Biochemist: The target is a bacterial 4Fe-4S ferredoxin-type domain-containing protein, and the binder is an antibody Fv, numbered sequentially along its heavy chain (HC) and light chain (LC).

Target sequence: MAHVDENNPKILIDLDKCTGCLNCQLICSFTYNEVFNPDLAKIRIIRTEDDGKAARFDEDCLQCSICADYCVYGALTRVEAP

Starting design: VH: QVQLVQSGAEVKKPGSSVKVSCKASGGSISTSATSWVRQAPGQGLEWMGWIYLYYDIENYAQKFQGRVIITADESSNTAYMELNSLKSEDTAVYYCAKERPPPGFPFPLGPYRGLSIWGQGTMVTVSS VL: DIVLTQTPLSLPVSLGDQASISCRSSQSVLYSYGKTYLHWYLQKPGQSPKLLIYKVSNRASGVPDRFSGSGSGTDFTLKISRVEAEDLGVYFCSQTNSTLRITFGAGTKLELK

Predicted starting complex, target first:
Amino acid sequence: MAHVDENNPKILIDLDKCTGCLNCQLICSFTYNEVFNPDLAKIRIIRTEDDGKAARFDEDCLQCSICADYCVYGALTRVEAP
Amino acid sequence: QVQLVQSGAEVKKPGSSVKVSCKASGGSISTSATSWVRQAPGQGLEWMGWIYLYYDIENYAQKFQGRVIITADESSNTAYMELNSLKSEDTAVYYCAKERPPPGFPFPLGPYRGLSIWGQGTMVTVSS
Amino acid sequence: DIVLTQTPLSLPVSLGDQASISCRSSQSVLYSYGKTYLHWYLQKPGQSPKLLIYKVSNRASGVPDRFSGSGSGTDFTLKISRVEAEDLGVYFCSQTNSTLRITFGAGTKLELK
């Protein structure tokens, strides 16, 4: 079921479509830090029990939405399209 | 090459609002953050906030949260700063400023190399 | 917010002197990814501020090499090897933090004795 995270309500999250490729974390890290290091991203894709996934946004996310632009599987989409 | 030209000086009464414009030429207002910085007479520089129009985000200094509204209009290539509920201590020169535009996509968020492009400043005087 | 404390607030000099201005941050601005966004500006009377040094030690375009910046963590210095008349004015340090908010130091006025 698709949902939003309180720290970035501009992004609709549908984890059933997430492959775990981490492109969202890479582009987020580059946009904030000018480096491709997924550990520095404001969004984290977390493996859970039973081979599941969770997505969380840090409270200091500025909600730029570029993570959705780099999710080719539709797991992250903009709540309001331009 | 990028130039920022601001609107003219204003005299305002306490309790009113002011809206200062900052028009960019030689580059887009949209593809890097536009900061607003003020300086009261004889005082230092005080960052108020910025807008990054491409990402549709703003960031404000805590002191001005709730009183300042920073906007931008891509079609006119202009950023705006509106300060509400003016007090005499808001008398200052107001500057817009940007870092040099990034070389290409994807656009980094913050002004990492400092503010190298400044408008000429707009004097706002608040007096009764 | 990160507070930047500049010392001295006023620095009287003779032309040709070496000058040194300190900027100290309330917490480290050396981030885990190895970046520090600490900058220096000069504001001459009646003018907009001008960027001199960015990211601690990099001179902006057109800035003479008599200006140098150094420091790490919380303690930063701007040095002028031989002060010229055009260098007089107020110097501000500035930083951009990890949430992309900017603060300035209070300024150091470089003036003739």

How does the starting design sit?

Structural biologist: All structures and binding effects here are computed, with none checked by experiment. HC W50, Y55 and I57 of CDR-H2 cover a nonpolar patch at target L62, C64 and I66. In CDR-H3, HC L109 rests on target T31 and Y32 and pairs its backbone with that of T31, while HC R113 forms a salt bridge with target E34. LC Y33 meets target N33 and L40, and LC L100 meets target Y32 and L62.

Biochemist: Taking that as the parent sequence, what does HC F105Y do?

Structural biologist: HC F105Y ranks about the same. Either ring lies against target Y70, and the new hydroxyl adds a hydrogen bond to target D69. That bond may only repay the cost of displacing water. The parent sequence stays.

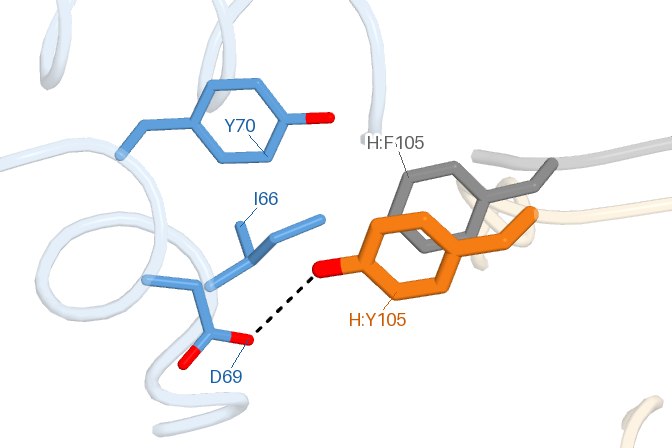
HC F105Y near target I66, D69 and Y70, with the old side chain gray, the new one orange and target residues blue. Dashes in these pictures mark polar contacts in a single prediction; the text goes by what most predictions agree on, which may be fewer bonds.

Biochemist: And HC T31D, in CDR-H1?

Structural biologist: HC T31D is predicted to be harmless, but brings no gain and is not kept. Neither threonine nor aspartate makes lasting contact with the target, so the added charge has no evident partner.

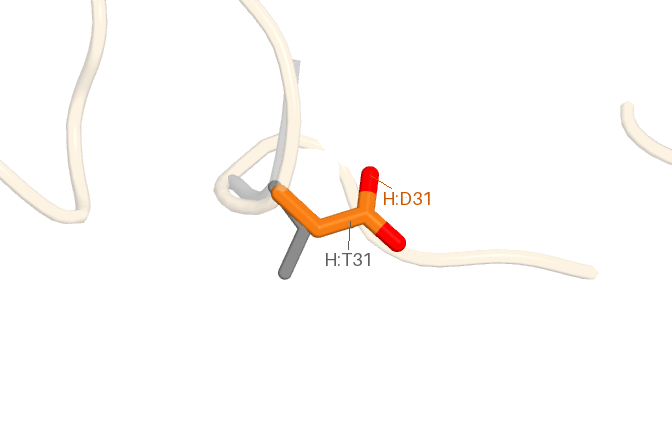
HC T31D, with no target residue close enough to draw.

Biochemist: What about HC Y55S, N59P and L109W together?

Structural biologist: This mutant ranks lower. In the parent, HC Y55 covers target C64 and I66, HC N59 grazes target L62, and HC L109 sits on target T31 and Y32. The mutant cannot be placed reliably. A lost ring, a constrained backbone or an oversized tryptophan could each be responsible.

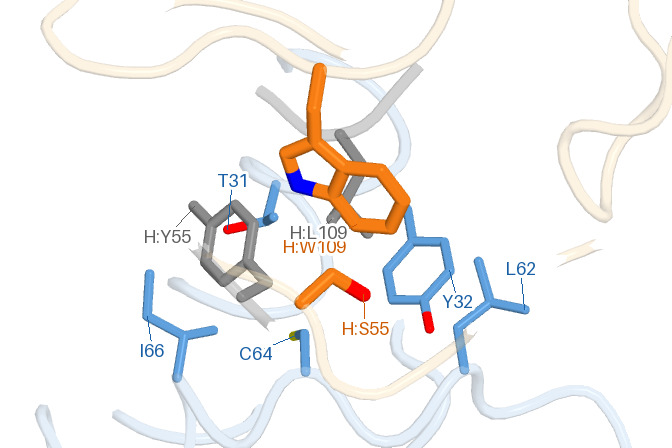
HC L109W and Y55S laid onto the parent's pose, with target T31, Y32, L62, C64 and I66.

Biochemist: How does HC L109I fare alone?

Structural biologist: HC L109I comes out level, so leucine stays. Isoleucine preserves the backbone bond and the packing on target T31 and Y32, and also reaches target C64. HC P108 picks up target E34 as LC T99 leaves target D60. The site seems to accept either aliphatic shape.

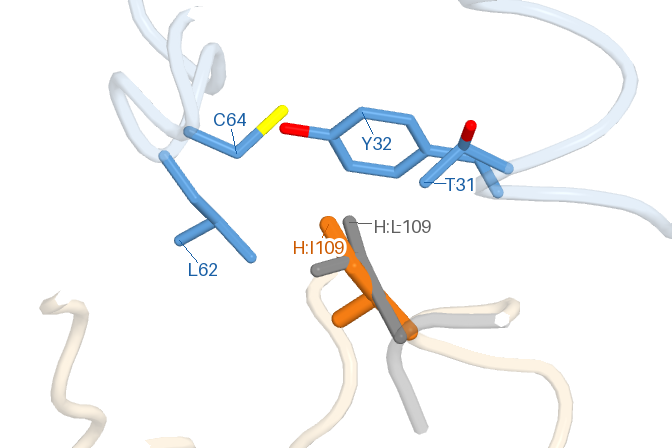
HC L109I with target T31, Y32, L62 and C64.

Biochemist: And HC Y55Q with HC P106G and L109A?

Structural biologist: That combination is predicted to diminish binding. It removes the ring on target C64 and I66, the proline on target I27 and F30, and most of the leucine on target T31 and Y32. Lost nonpolar surface is a plausible cause, but there is no dependable pose, and no replacement can be singled out.

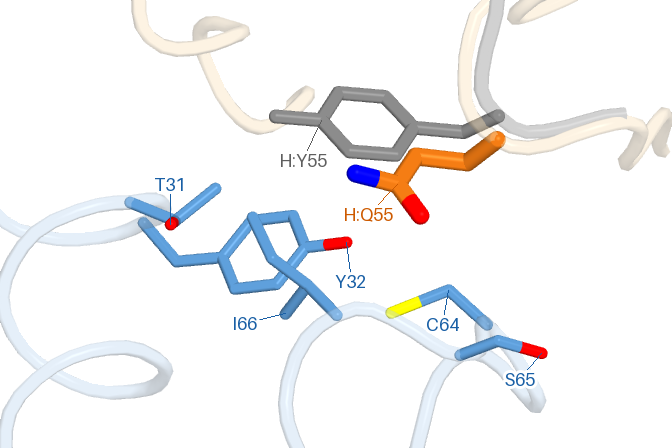
HC Y55Q with target T31, Y32, C64, S65 and I66.

Biochemist: What happens with LC T96G, in CDR-L3?

Structural biologist: LC T96G ranks higher and enters the parent sequence. Neither residue holds onto the target, so direct contacts do not explain it. Elsewhere, HC G110 gains a backbone hydrogen bond with target T31 and HC P111 settles on target E34, while HC Y112 gives up target T31, Y32 and E34. Removing the side chain may let CDR-H3 sit differently.

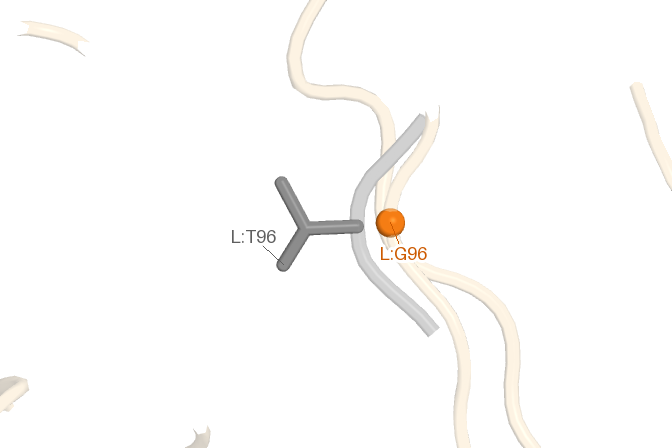
LC T96G, with no target residue near enough to show.

Biochemist: What of HC Y55L, L109F and G110S?

Structural biologist: The mutant comes out far behind in the prediction, without a trustworthy placement. All three parent residues touch target T31, and HC L109 and G110 both bond to its backbone. Extra bulk might disturb that close approach, though losing the HC Y55 ring could matter too.

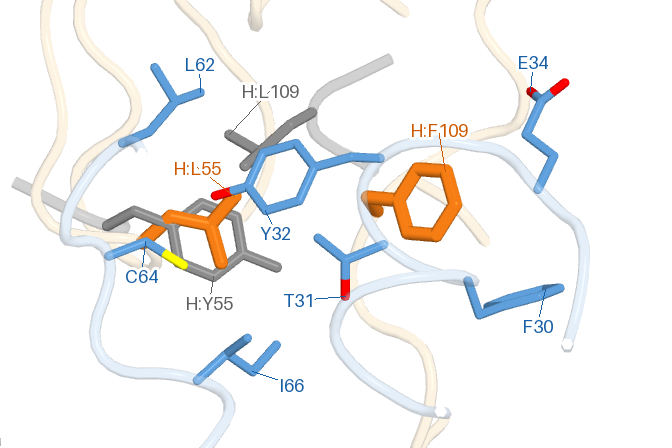
HC Y55L and L109F with target F30, T31, Y32, E34, L62, C64 and I66.

Biochemist: Suppose HC F105Y comes with HC G104E and P108S?

Structural biologist: Together they are predicted to boost binding, and all three carry forward. HC P108 only leaned on target E34, whereas serine also hydrogen-bonds to it and to the target T31 backbone. The ring at HC 105 moves from target Y70 to F30, HC E104 finds no stable partner, and HC P106 and P111 lose packing. A hydroxyl suits a carboxylate, but the serine's share is not isolated.

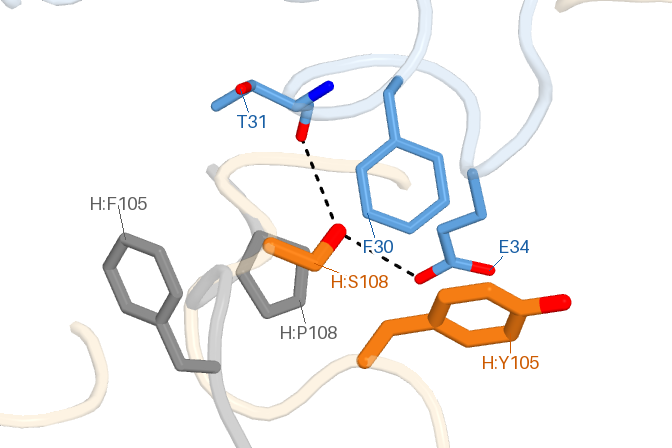
HC F105Y and P108S with target F30, T31 and E34, the old binder laid onto the new pose.

Biochemist: And HC I57V?

Structural biologist: HC I57V is comparable by the score and is not adopted. Valine covers target L62 and C64 as isoleucine does, so the extra carbon appears dispensable.

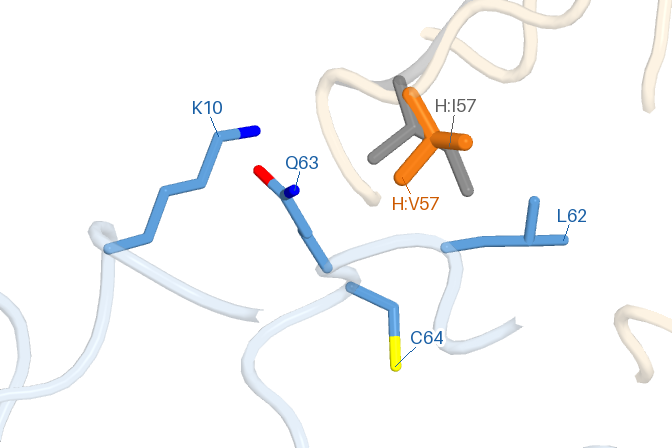
HC I57V with target K10, L62, Q63 and C64.

Biochemist: How about HC Y55R, G110L and P111Y?

Structural biologist: This mutant ranks far lower. Arginine keeps the packing on target C64 and I66 and forms a salt bridge with target D69, but approaches the positive target R78. HC 110 and 111 lose their light touch around target Y32 and E34. The binder shifts, taking HC W50 off target L62 and breaking the HC S108 hydrogen bonds. New contacts, including an HC D56 salt bridge to target K10, apparently cannot compensate.

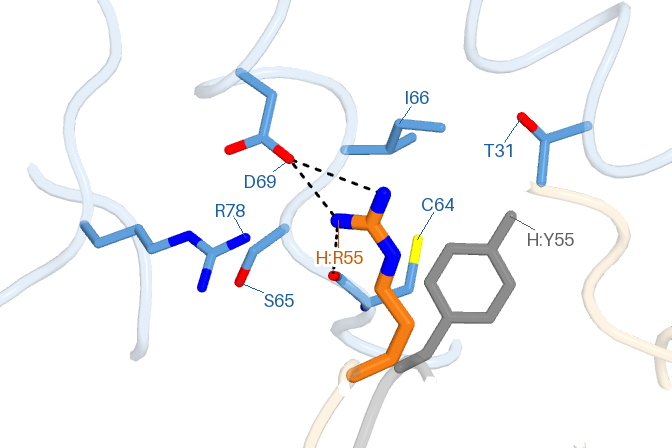
HC Y55R with target T31, C64, S65, I66, D69 and R78.

Biochemist: And HC Y55T and G110L with LC S32H?

Structural biologist: That set is far inferior by the score. Threonine reaches target C64 but not I66, HC L110 has no stable contact, and LC 32 trades a hydrogen bond with target N33 for packing on target L40. Again the pose moves, costing the same HC W50 and S108 contacts. The shared HC G110L is a suspect, although neither mutant isolates it.

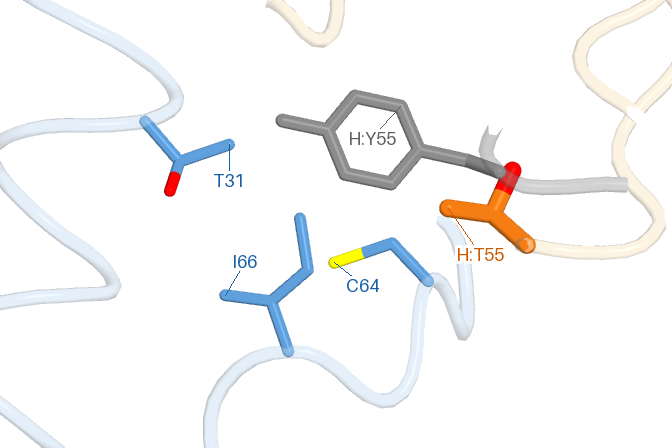
HC Y55T with target T31, C64 and I66.

Biochemist: What do HC Y105E, LC Y33D and LC S98Q do?

Structural biologist: They are predicted to be harmful as a group. HC 105 leaves target F30 for the like-charged target E34, to which HC S108 loses its hydrogen bond. LC 33 gives up target V35 and L40 and merely brushes N33, while LC 98 stays marginal. Acids seem poor substitutes for rings on these nonpolar surfaces.

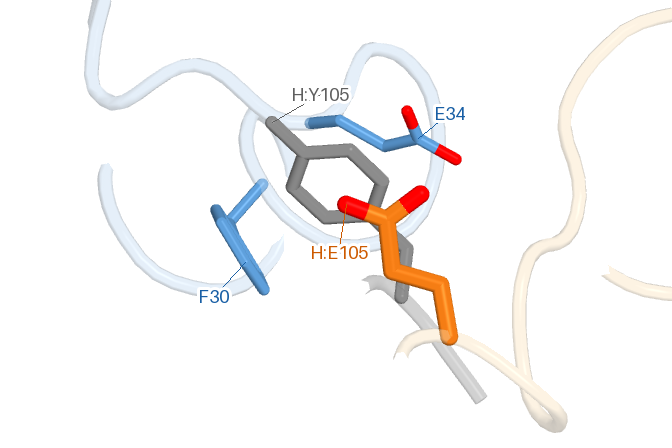
HC Y105E with target F30 and E34.

Biochemist: What about HC P102S, in CDR-H3?

Structural biologist: HC P102S comes out ahead in the prediction and joins the parent sequence. Proline hardly reaches target E34, whereas serine hydrogen-bonds to it. HC N59 and P111 gain packing on target L62 and N33, respectively. These gains seem to outweigh HC E104 nearing target E34 and the loss of bonds from HC S108 to target T31 and LC S32 to target N33.

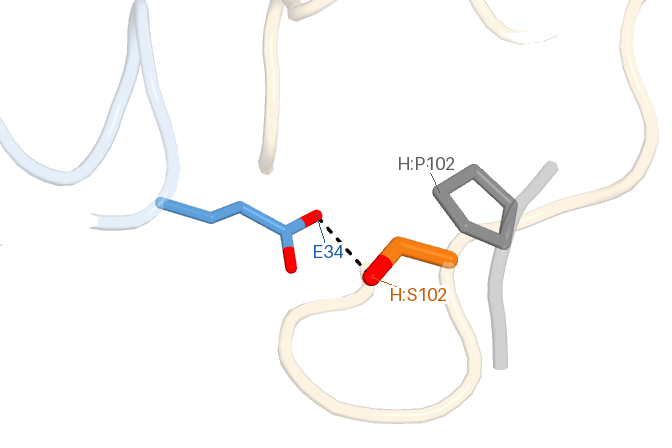
HC P102S with target E34.

Biochemist: And HC G110A?

Structural biologist: HC G110A ranks lower. In this parent, glycine bonds backbone to backbone with target T31, but alanine only skims target T31 through E34. The HC R113 salt bridge goes too. Even a methyl may crowd the loop or disfavor a turn that glycine allows.

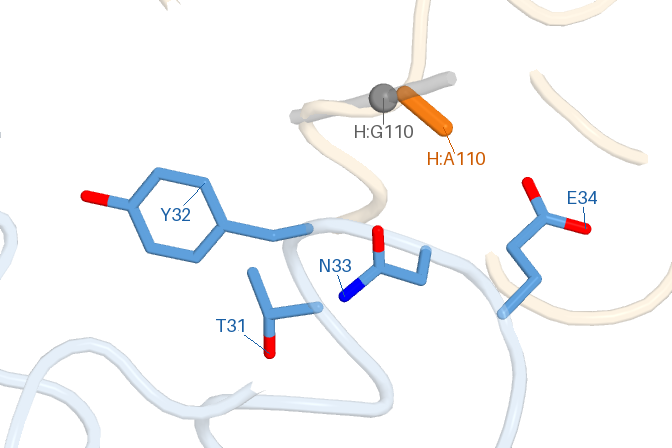
HC G110A with target T31, Y32, N33 and E34.

Biochemist: How does HC G110F compare with the parent?

Structural biologist: HC G110F is predicted to diminish binding sharply. The backbone bond to target T31 disappears, the ring finds no lasting contact, and HC S102 loses target E34. This fits a position with little room for a side chain.

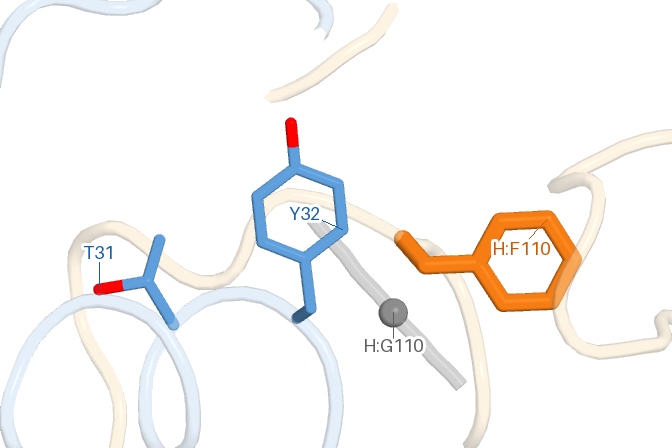
HC G110F with target T31 and Y32.

Biochemist: What does HC R113S do?

Structural biologist: With HC R113S, the mutant comes out behind in the prediction. Short, neutral serine cannot replace the salt bridge to target E34. Other contacts reshuffle, with HC S108 regaining target T31 and LC S98 losing target K42, but the missing positive charge is the simplest explanation.

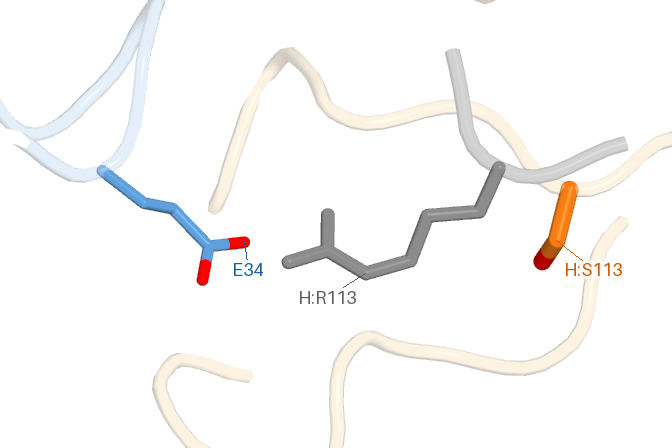
HC R113S with target E34.

Biochemist: Which design is best overall?

Structural biologist: The one carrying LC T96G and HC P102S, G104E, F105Y and P108S. It ranks far higher than the start, though its interface is predicted with only moderate confidence.

Final design: VH: QVQLVQSGAEVKKPGSSVKVSCKASGGSISTSATSWVRQAPGQGLEWMGWIYLYYDIENYAQKFQGRVIITADESSNTAYMELNSLKSEDTAVYYCAKERPSPEYPFSLGPYRGLSIWGQGTMVTVSS VL: DIVLTQTPLSLPVSLGDQASISCRSSQSVLYSYGKTYLHWYLQKPGQSPKLLIYKVSNRASGVPDRFSGSGSGTDFTLKISRVEAEDLGVYFCSQGNSTLRITFGAGTKLELK

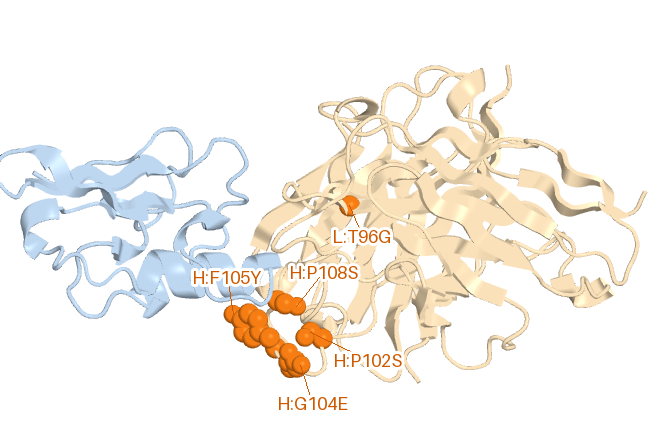
The final complex, with the target pale blue, the binder pale orange and side chains that differ from the start as orange spheres.

Biochemist: So what does this target want from a binder?

Structural biologist: The predictions favor a CDR-H3 that pairs with the target T31 backbone, using leucine or isoleucine at HC 109 and glycine at HC 110. Around target E34, they favor a positive HC R113 and small hydrogen-bond donors at HC 102 and probably HC 108. Glycine at LC 96 seems to help indirectly.

They also favor nonpolar cover for target L62, C64 and I66, supplied by HC W50, HC Y55 and isoleucine or valine at HC 57. Rings at HC 55, HC 105 and LC 33 look worth keeping, though that evidence comes from combined replacements. They argue against adding a side chain at HC 110, removing the charge at HC 113, or exchanging contacting rings for acids. An added hydrogen bond or salt bridge does not by itself promise better predicted binding, especially when established contacts are lost.